Scientist: The target is a cysteine-rich small domain-containing protein from Desulfovibrionaceae, with this sequence: MKNSSRFFRNTSCAHFPCHPNADPETFNCLFCYCPLYFLPECIGTPRWNANGIKDCTLCRVPHQPDNYDRIIQKLSAAIRERAAEGKEKGPRQPTE

The starting minibinder is: SMADEIKQEMQDMVDEAKKLVKEHPGKPVAKSMAKLIDKILQLSQYSDDLDELRLMKTNVMMAAKMIKEQVNQ

Modelled complex:
């Protein structure tokens, strides 16, 4: 696939493609550091190590080109959800 | 506070990335990454969790490095 606003094939990365048996022609690096990692519910397939820490090293969801809109929509929805919870200016405003 | 400092650092990185994208039109990957980290910055404004903010900052930092690489090609 050709690099665009929706797809980044990062061949200059020493680990490219960083998943076993990944197709290098369709491996998207645009979300290399997954923007959904810190969300309580993501759309991927995380594993949880012995310490309860989220492990996404085997998750292919951010690297699949067809998931671009799902990732952007989930992130945008999280912003809207937190904004609605904050109601005034932001969730952690000091009282004056 | 430490949370406010992390947010300001992310703000500065996002501002620099947007400036680089404006100066280098025709780099669609860089433009897309700048929009992505702008969304992460927006989300960070609703957090005071230092661990969450540090993860957000790491994401912004790594994307900003990729943006610099893209515009320097």
């Amino acid at each position: 696939m050709k690099n665009s606003s929706r797809f980044f094939r990062n061949t200059s990365c020493a680990h490219f493609p960083c998943h076993p048996n990944a197709d290098p022609e369709t491996f998207n690096c645009l979300f290399c550091y997954c923007p959904l990692y810190f969300l309580p519910e993501c759309i991927g397939t995380p594993r949880w190590n012995a310490n309860g820490i989220k492990d996404c090293t085997l998750c292919r969801v951010p690297h699949q080109p067809d998931n671009y809109d799902r990732i952007i929509q989930k992130l945008s929805a999280a912003i809207r959800e937190r904004a609605a919870e904050g109601k005034e200016k932001g969730p952690r405003q000091p009282t004056e | 506070s430490m949370a406010d400092e992390i947010k300001q650092e992310m703000q500065d990185m996002v501002d620099e990335a947007k400036k680089l994208v404006k100066e280098h039109p025709g780099k669609p990957v860089a433009k897309s990454m700048a929009k992505l980290i702008d969304k992460i910055l927006q989300l960070s404004q609703y957090s005071d969790d230092l661990d969450e903010l540090r993860l957000m900052k790491t994401n912004v930092m790594m994307a900003a490095k990729m943006i610099k690489e893209q515009v320097n090609q």

Colleague: None of these binders has been made or tested, so every structure and binding effect is a prediction.

Scientist: If Y46M goes into the binder, is the complex more or less stable?

Colleague: About equally stable, in the prediction. The tyrosine, on the binder's second helix, rests against the target's R82 and A83. Methionine keeps both contacts and also reaches I79, so a long hydrophobic side chain seems an adequate substitute. The starting design stays the baseline.

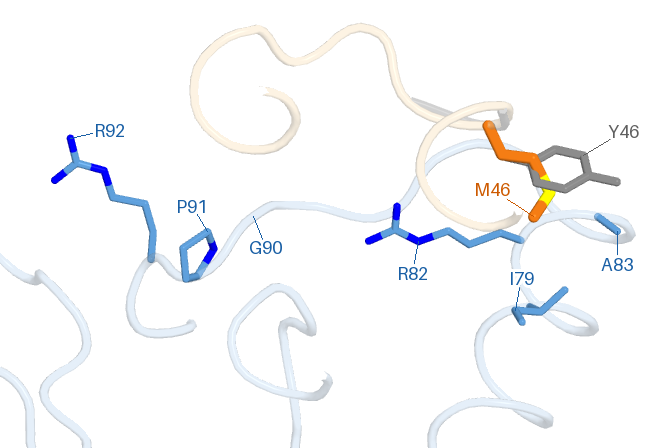
Y46M beside target I79, R82 and A83, with the old side chain gray, the new one orange and the target's residues blue. These views use one predicted model apiece and draw its polar contacts as dashes; the description keeps to bonds found in a majority of the models.

Scientist: Does L36G/K39W compromise binding relative to the baseline?

Colleague: Yes, predicted binding is weaker, and both mutations are dropped. Glycine gives up the leucine's contact with target F31 and P35. Tryptophan still touches target L75 and I79 and adds I72, but loses the lysine's hydrogen bond to S76. Binder E52 also loses its salt bridge to target R82. Either mutation could be responsible.

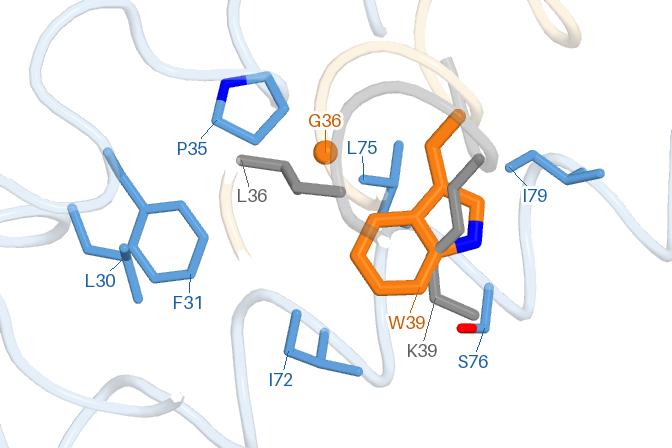
L36G and K39W with target F31, P35, I72, L75, S76 and I79.

Scientist: Which word fits the M62P variant's binding, stronger or weaker?

Colleague: Neither; it is predicted to be about equal. Proline touches target Y33 as methionine does, though binder M66 loses contact with that ring. Proline usually strains a helix, and the contacts don't explain why the third helix tolerates it here. The baseline keeps M62.

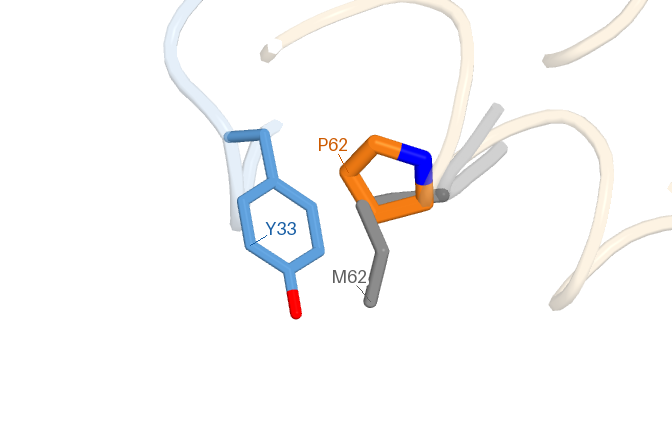
M62P next to target Y33.

Scientist: Would V29L/L36V/S47Q/M62S make the complex more or less stable?

Colleague: Far less stable, by prediction, with no reliable placement of the binder. In the baseline, V29 meets target F8, L36 meets F31 and P35, and M62 meets Y33, while the binder's loop residue S47 only grazes R82. Reshaping several hydrophobic contacts at once may spoil the fit, but no single mutation can be blamed. None is kept.

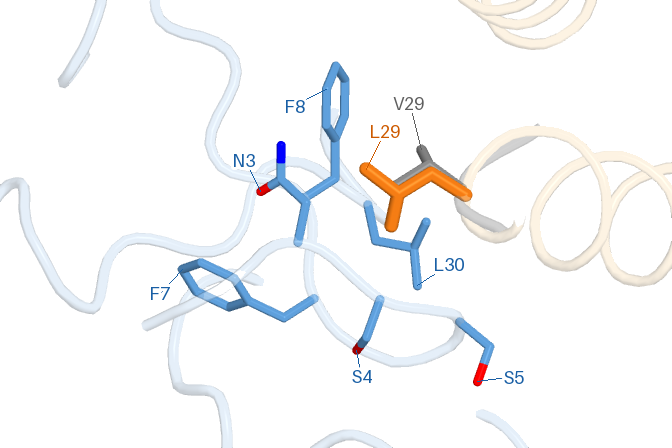
V29L, with the variant laid onto the earlier design's pose, near target S4, S5, F8 and L30.

Scientist: Does P28T cost the binder anything?

Colleague: No, it's a predicted improvement and becomes the baseline. The proline, in the second helix, touches S4 near the target's N-terminus. Threonine touches both S4 and S5. The added contact may help, or the benefit may come from replacing a rigid proline.

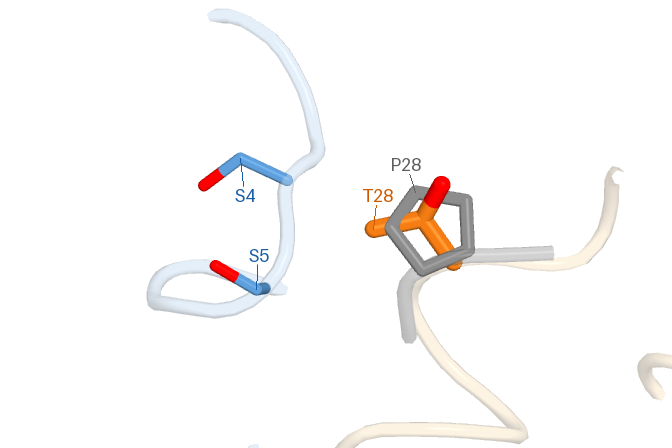
P28T beside target S4 and S5.

Scientist: Is binding stronger or weaker with S32T/K39F/L55M/A63H?

Colleague: Weaker, according to the prediction, so the baseline stands. Binder T32 preserves serine's hydrogen bond to the target's S5 backbone, and M55 stays against Y37. H63 gains a hydrogen bond to the target's C32 backbone and leans on Y33, which alanine hardly reaches. But F39 loses target S76 and I79, and binder L36 comes away from P35. These losses may outweigh the gains, though the mutations' effects can't be separated.

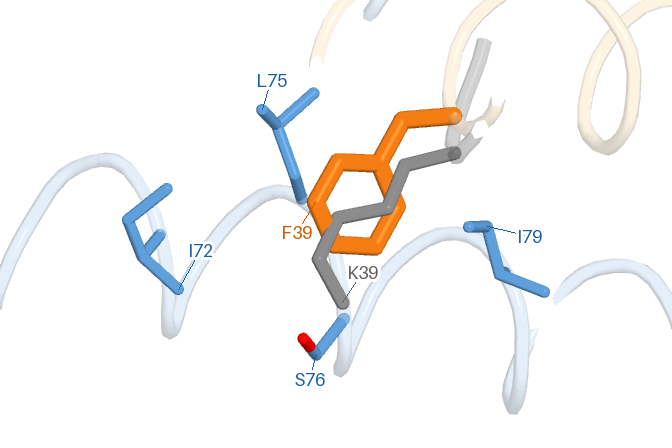
K39F with target I72, L75, S76 and I79.

Scientist: If the binder takes S32M/S47W, is the complex more or less stable?

Colleague: The prediction is much less stable, and the binding geometry becomes uncertain. Methionine has no hydroxyl to replace serine's link to the target's S5 backbone, and tryptophan adds bulk to a binder loop that just brushes target R82. Either could disrupt the fit, and neither is retained.

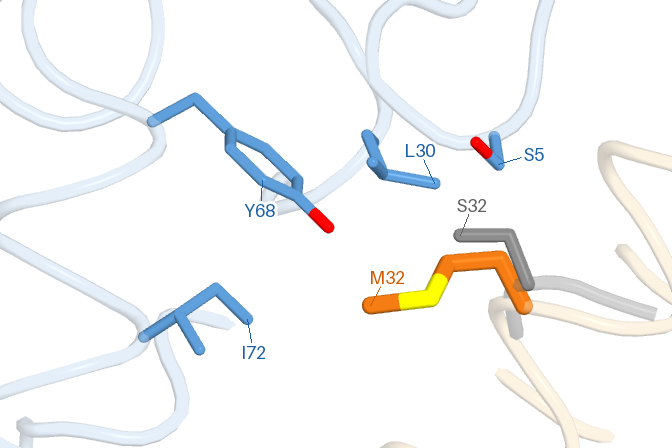
S32M near target S5, L30, Y68 and I72.

Scientist: Does K39F alone compromise binding?

Colleague: Yes, modelled binding weakens, so K39 stays. Phenylalanine covers target L75 and I79, as lysine does, but cannot hydrogen-bond to S76. Binder L36 also loses target P35. Lysine seems to suit this target helix because its carbon chain lies along the hydrophobic residues while its tip reaches the serine.

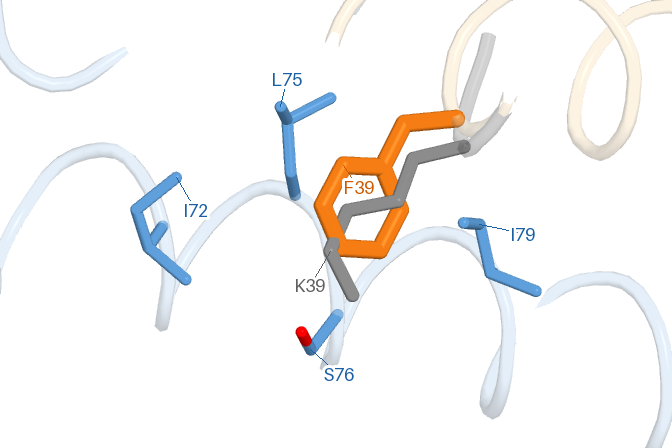
K39F alongside target L75, S76 and I79.

Scientist: Stronger or weaker for K39R/Q42D/L55S/N59Q?

Colleague: Weaker in the prediction, and all are discarded. Binder R39 keeps the charge and the contacts with target L75 and I79, yet lacks the S76 bond. D42 still touches target I79, while S55 trades leucine's contact with Y37 for F38. The longer Q59 stays against target Y33 and F38 but loses asparagine's hydrogen bonds to the Y33 and C34 backbone. The missing hydrogen bonds are a plausible cause, though none is isolated.

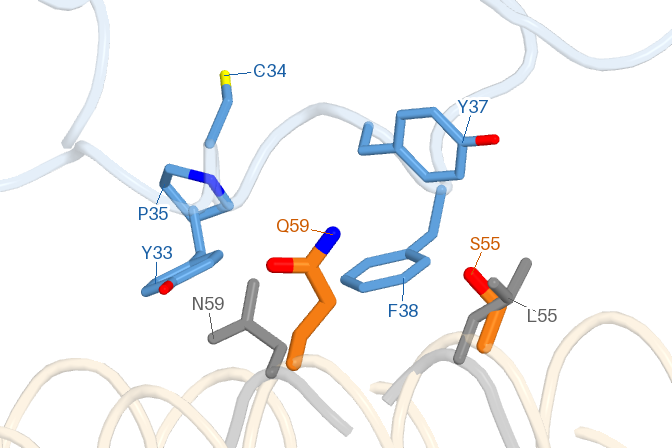
N59Q and L55S with target Y33, C34, Y37 and F38.

Scientist: Would T28L/M33L leave the complex more or less stable?

Colleague: More stable, as computed, and this is the new baseline. Binder L28 keeps target S4 but loses S5, and L33 keeps L30 but loses F8. Elsewhere, binder D48 forms a salt bridge with target R92. The local contacts don't explain the gain. Leucine favors helices more than threonine does, which might contribute, but neither mutation can be credited alone.

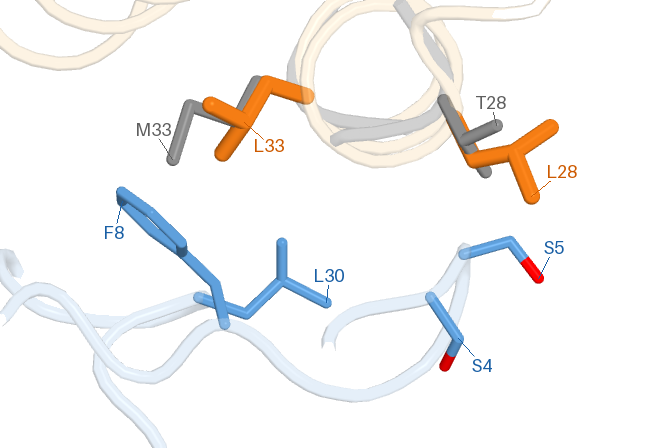
T28L and M33L beside target S4, S5, F8 and L30.

Scientist: Does S32Q hurt binding relative to that baseline?

Colleague: Yes, the predicted loss is large, and the binder has no dependable docking position. Serine sits against target S5 and L30 and hydrogen-bonds to the S5 backbone. Glutamine can form hydrogen bonds too, but is probably too long for this space. S32 stays.

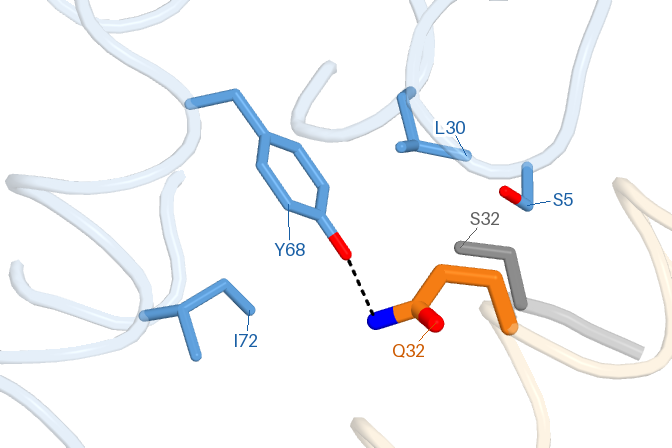
S32Q near target S5, L30, Y68 and I72.

Scientist: Which describes I40V/E52R, stronger or weaker binding?

Colleague: Weaker, in the model, so neither carries forward. Isoleucine rests on target F38, which the shorter valine only skims. On the third helix, arginine touches target F38, but replaces glutamate's salt bridge to R82 with a positive charge close to that same arginine. Repulsion and looser packing could both contribute.

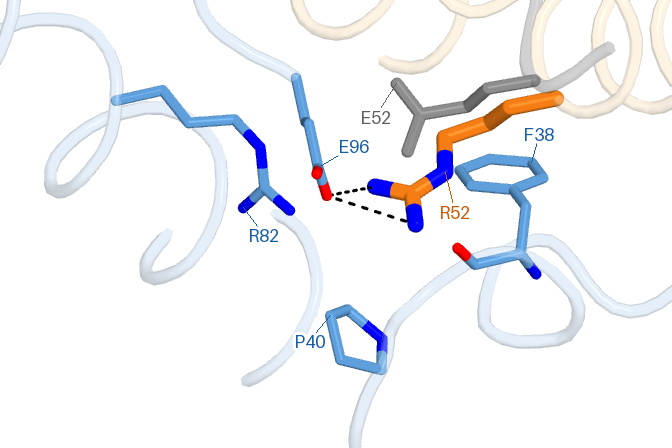
E52R with target F38, P40 and R82.

Scientist: With I40F/N59Y, is the complex more or less stable?

Colleague: It is predicted to be far less stable, and the baseline holds. Binder F40 touches target P35 as well as F38. Y59, however, keeps only a contact with target Y33, losing F38 and asparagine's backbone hydrogen bonds. Binder L43 also leaves F38, and the D48 salt bridge disappears. The added rings may crowd this patch, though their shares of the loss are unknown.

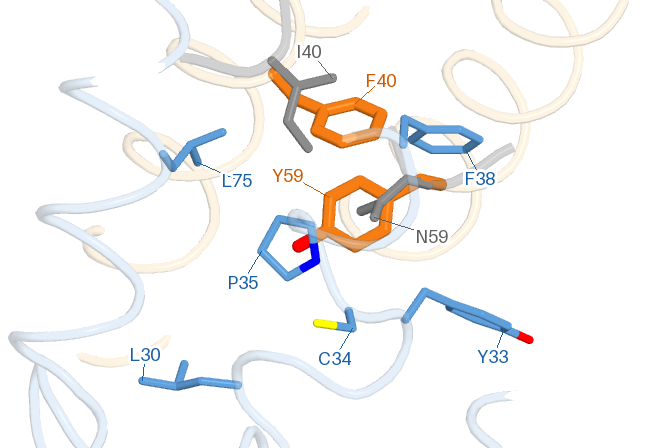
N59Y and I40F with target Y33, C34, P35 and F38.

Scientist: Does A34L/D51K/A63H/M66K compromise binding?

Colleague: No, predicted binding improves, and all enter the baseline. Binder positions 34 and 51 make no lasting target contact before or after. H63, unlike alanine, nestles against target F31 and Y33 and hydrogen-bonds to the Y33 backbone. Where M66 only grazes the target, K66 hydrogen-bonds to the backbone of C29, L30 and C32. Binder Q42 loses target I79, and D48 loses R92. The new bonds to the target's loop are a likely source of the gain, but this variant can't apportion it.

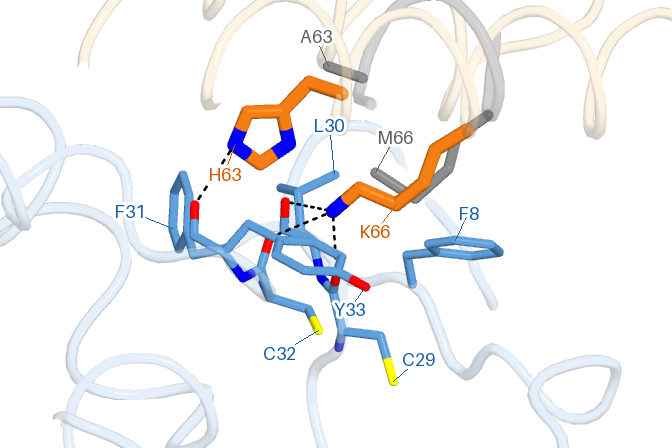
M66K and A63H with target C29, L30, F31, C32 and Y33.

Scientist: Is the S32A variant's binding stronger or weaker?

Colleague: Much weaker, by prediction, so serine remains. Alanine touches target S5 and L30 but cannot make the hydrogen bond to the S5 backbone, and binder K66 loses its bond to target C32. Since both alanine and glutamine fare poorly, this position appears to need a hydroxyl as well as small size.

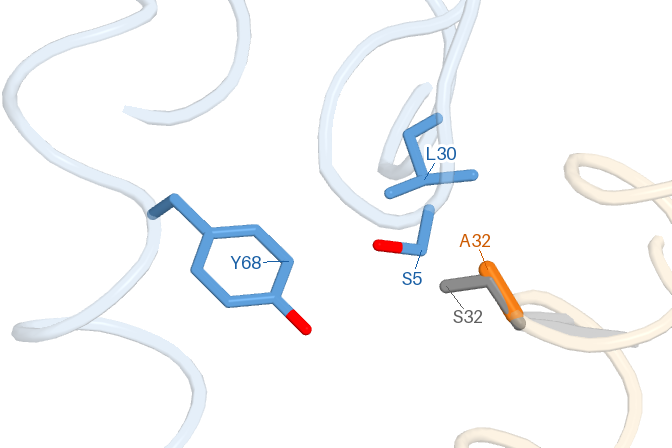
S32A beside target S5, L30 and Y68.

Scientist: If Y46Q goes in, is the complex more or less stable?

Colleague: Far less stable in the prediction, and the binder shifts on the target. Tyrosine lies against target R82 and A83, whereas glutamine finds no consistent contact. Methionine is tolerated here in the starting design, which suggests that hydrophobic surface matters more than the ring itself. Y46 is kept.

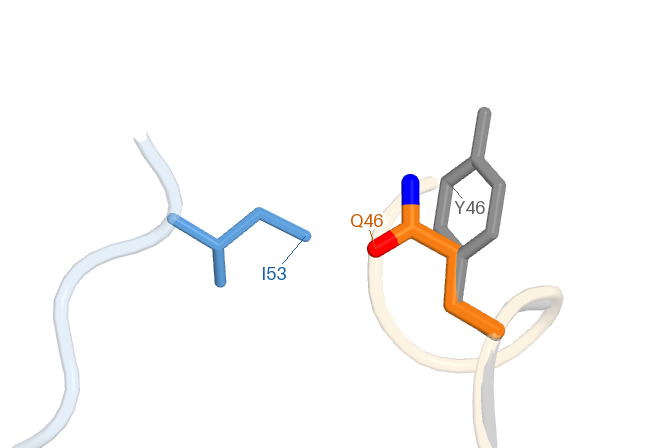
Y46Q, with the old binder laid onto the new pose, and target I53.

Scientist: Does K66I set binding back?

Colleague: Yes, computed binding is weaker, and the baseline keeps K66. Isoleucine touches target F8 but gives up the hydrogen bonds to the C29, L30 and C32 backbone. Binder H63 also loses its F31 contact and its bond to Y33. Lysine's amino group probably suits the loop's backbone carbonyls, and may help hold the histidine in place.

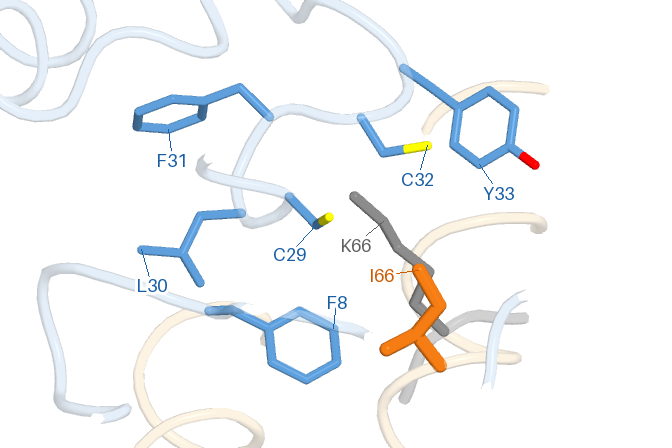
K66I with target F8, C29, L30, F31, C32 and Y33.

Scientist: Stronger or weaker with M56S?

Colleague: Far weaker, as predicted, with no trustworthy bound arrangement, so M56 stays. Methionine reaches from the third helix to target F38. Small, polar serine likely leaves a gap beside that ring, though without a reliable structure this remains an inference.

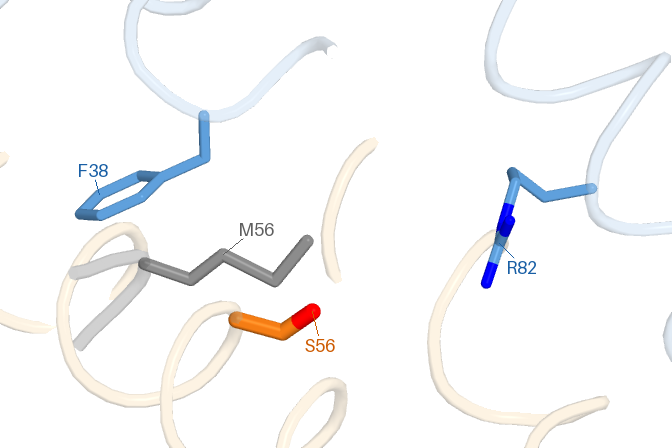
M56S near target F38 and R82.

Scientist: Which design is best overall?

Colleague: The one carrying P28L/M33L/A34L/D51K/A63H/M66K relative to the start. Its predicted binding is far better than the starting design's, and its interface is modelled with confidence. Its sequence is: SMADEIKQEMQDMVDEAKKLVKEHPGKLVAKSLLKLIDKILQLSQYSDDLKELRLMKTNVMMHAKKIKEQVNQ

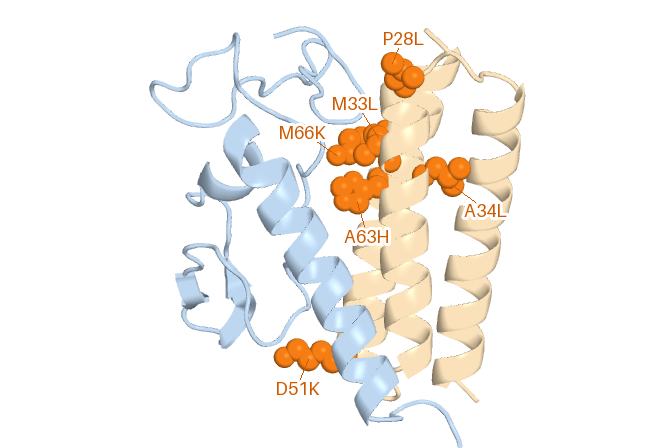
The whole final complex, with the target pale blue, the binder pale orange and side chains that differ from the start as orange spheres.

Scientist: What does this target want from a binder?

Colleague: The predictions favor hydrophobic cover combined with precisely placed hydrogen bonds. On the binder's second helix, they favor serine at 32 for the target's S5 backbone, lysine at 39 for L75, S76 and I79, and tyrosine or methionine at 46 for R82 and A83. On the third helix, they favor methionine at 56 against target F38 and lysine at 66 for the backbone of C29, L30 and C32.

Other preferences rest on combined mutations or modelled contacts alone. Binder L36 covers target F31 and P35, while I40, L43 and L55 gather around F38. Binder N59 and H63 bond to the backbone around target Y33, and E52 pairs with R82.

The predictions argue against enlarging S32 or removing its hydroxyl, putting an aromatic at 39, and replacing 46 with glutamine, 56 with serine or 66 with isoleucine. Less certainly, they disfavor a positive charge at 52 and bulky rings at 40 and 59 together.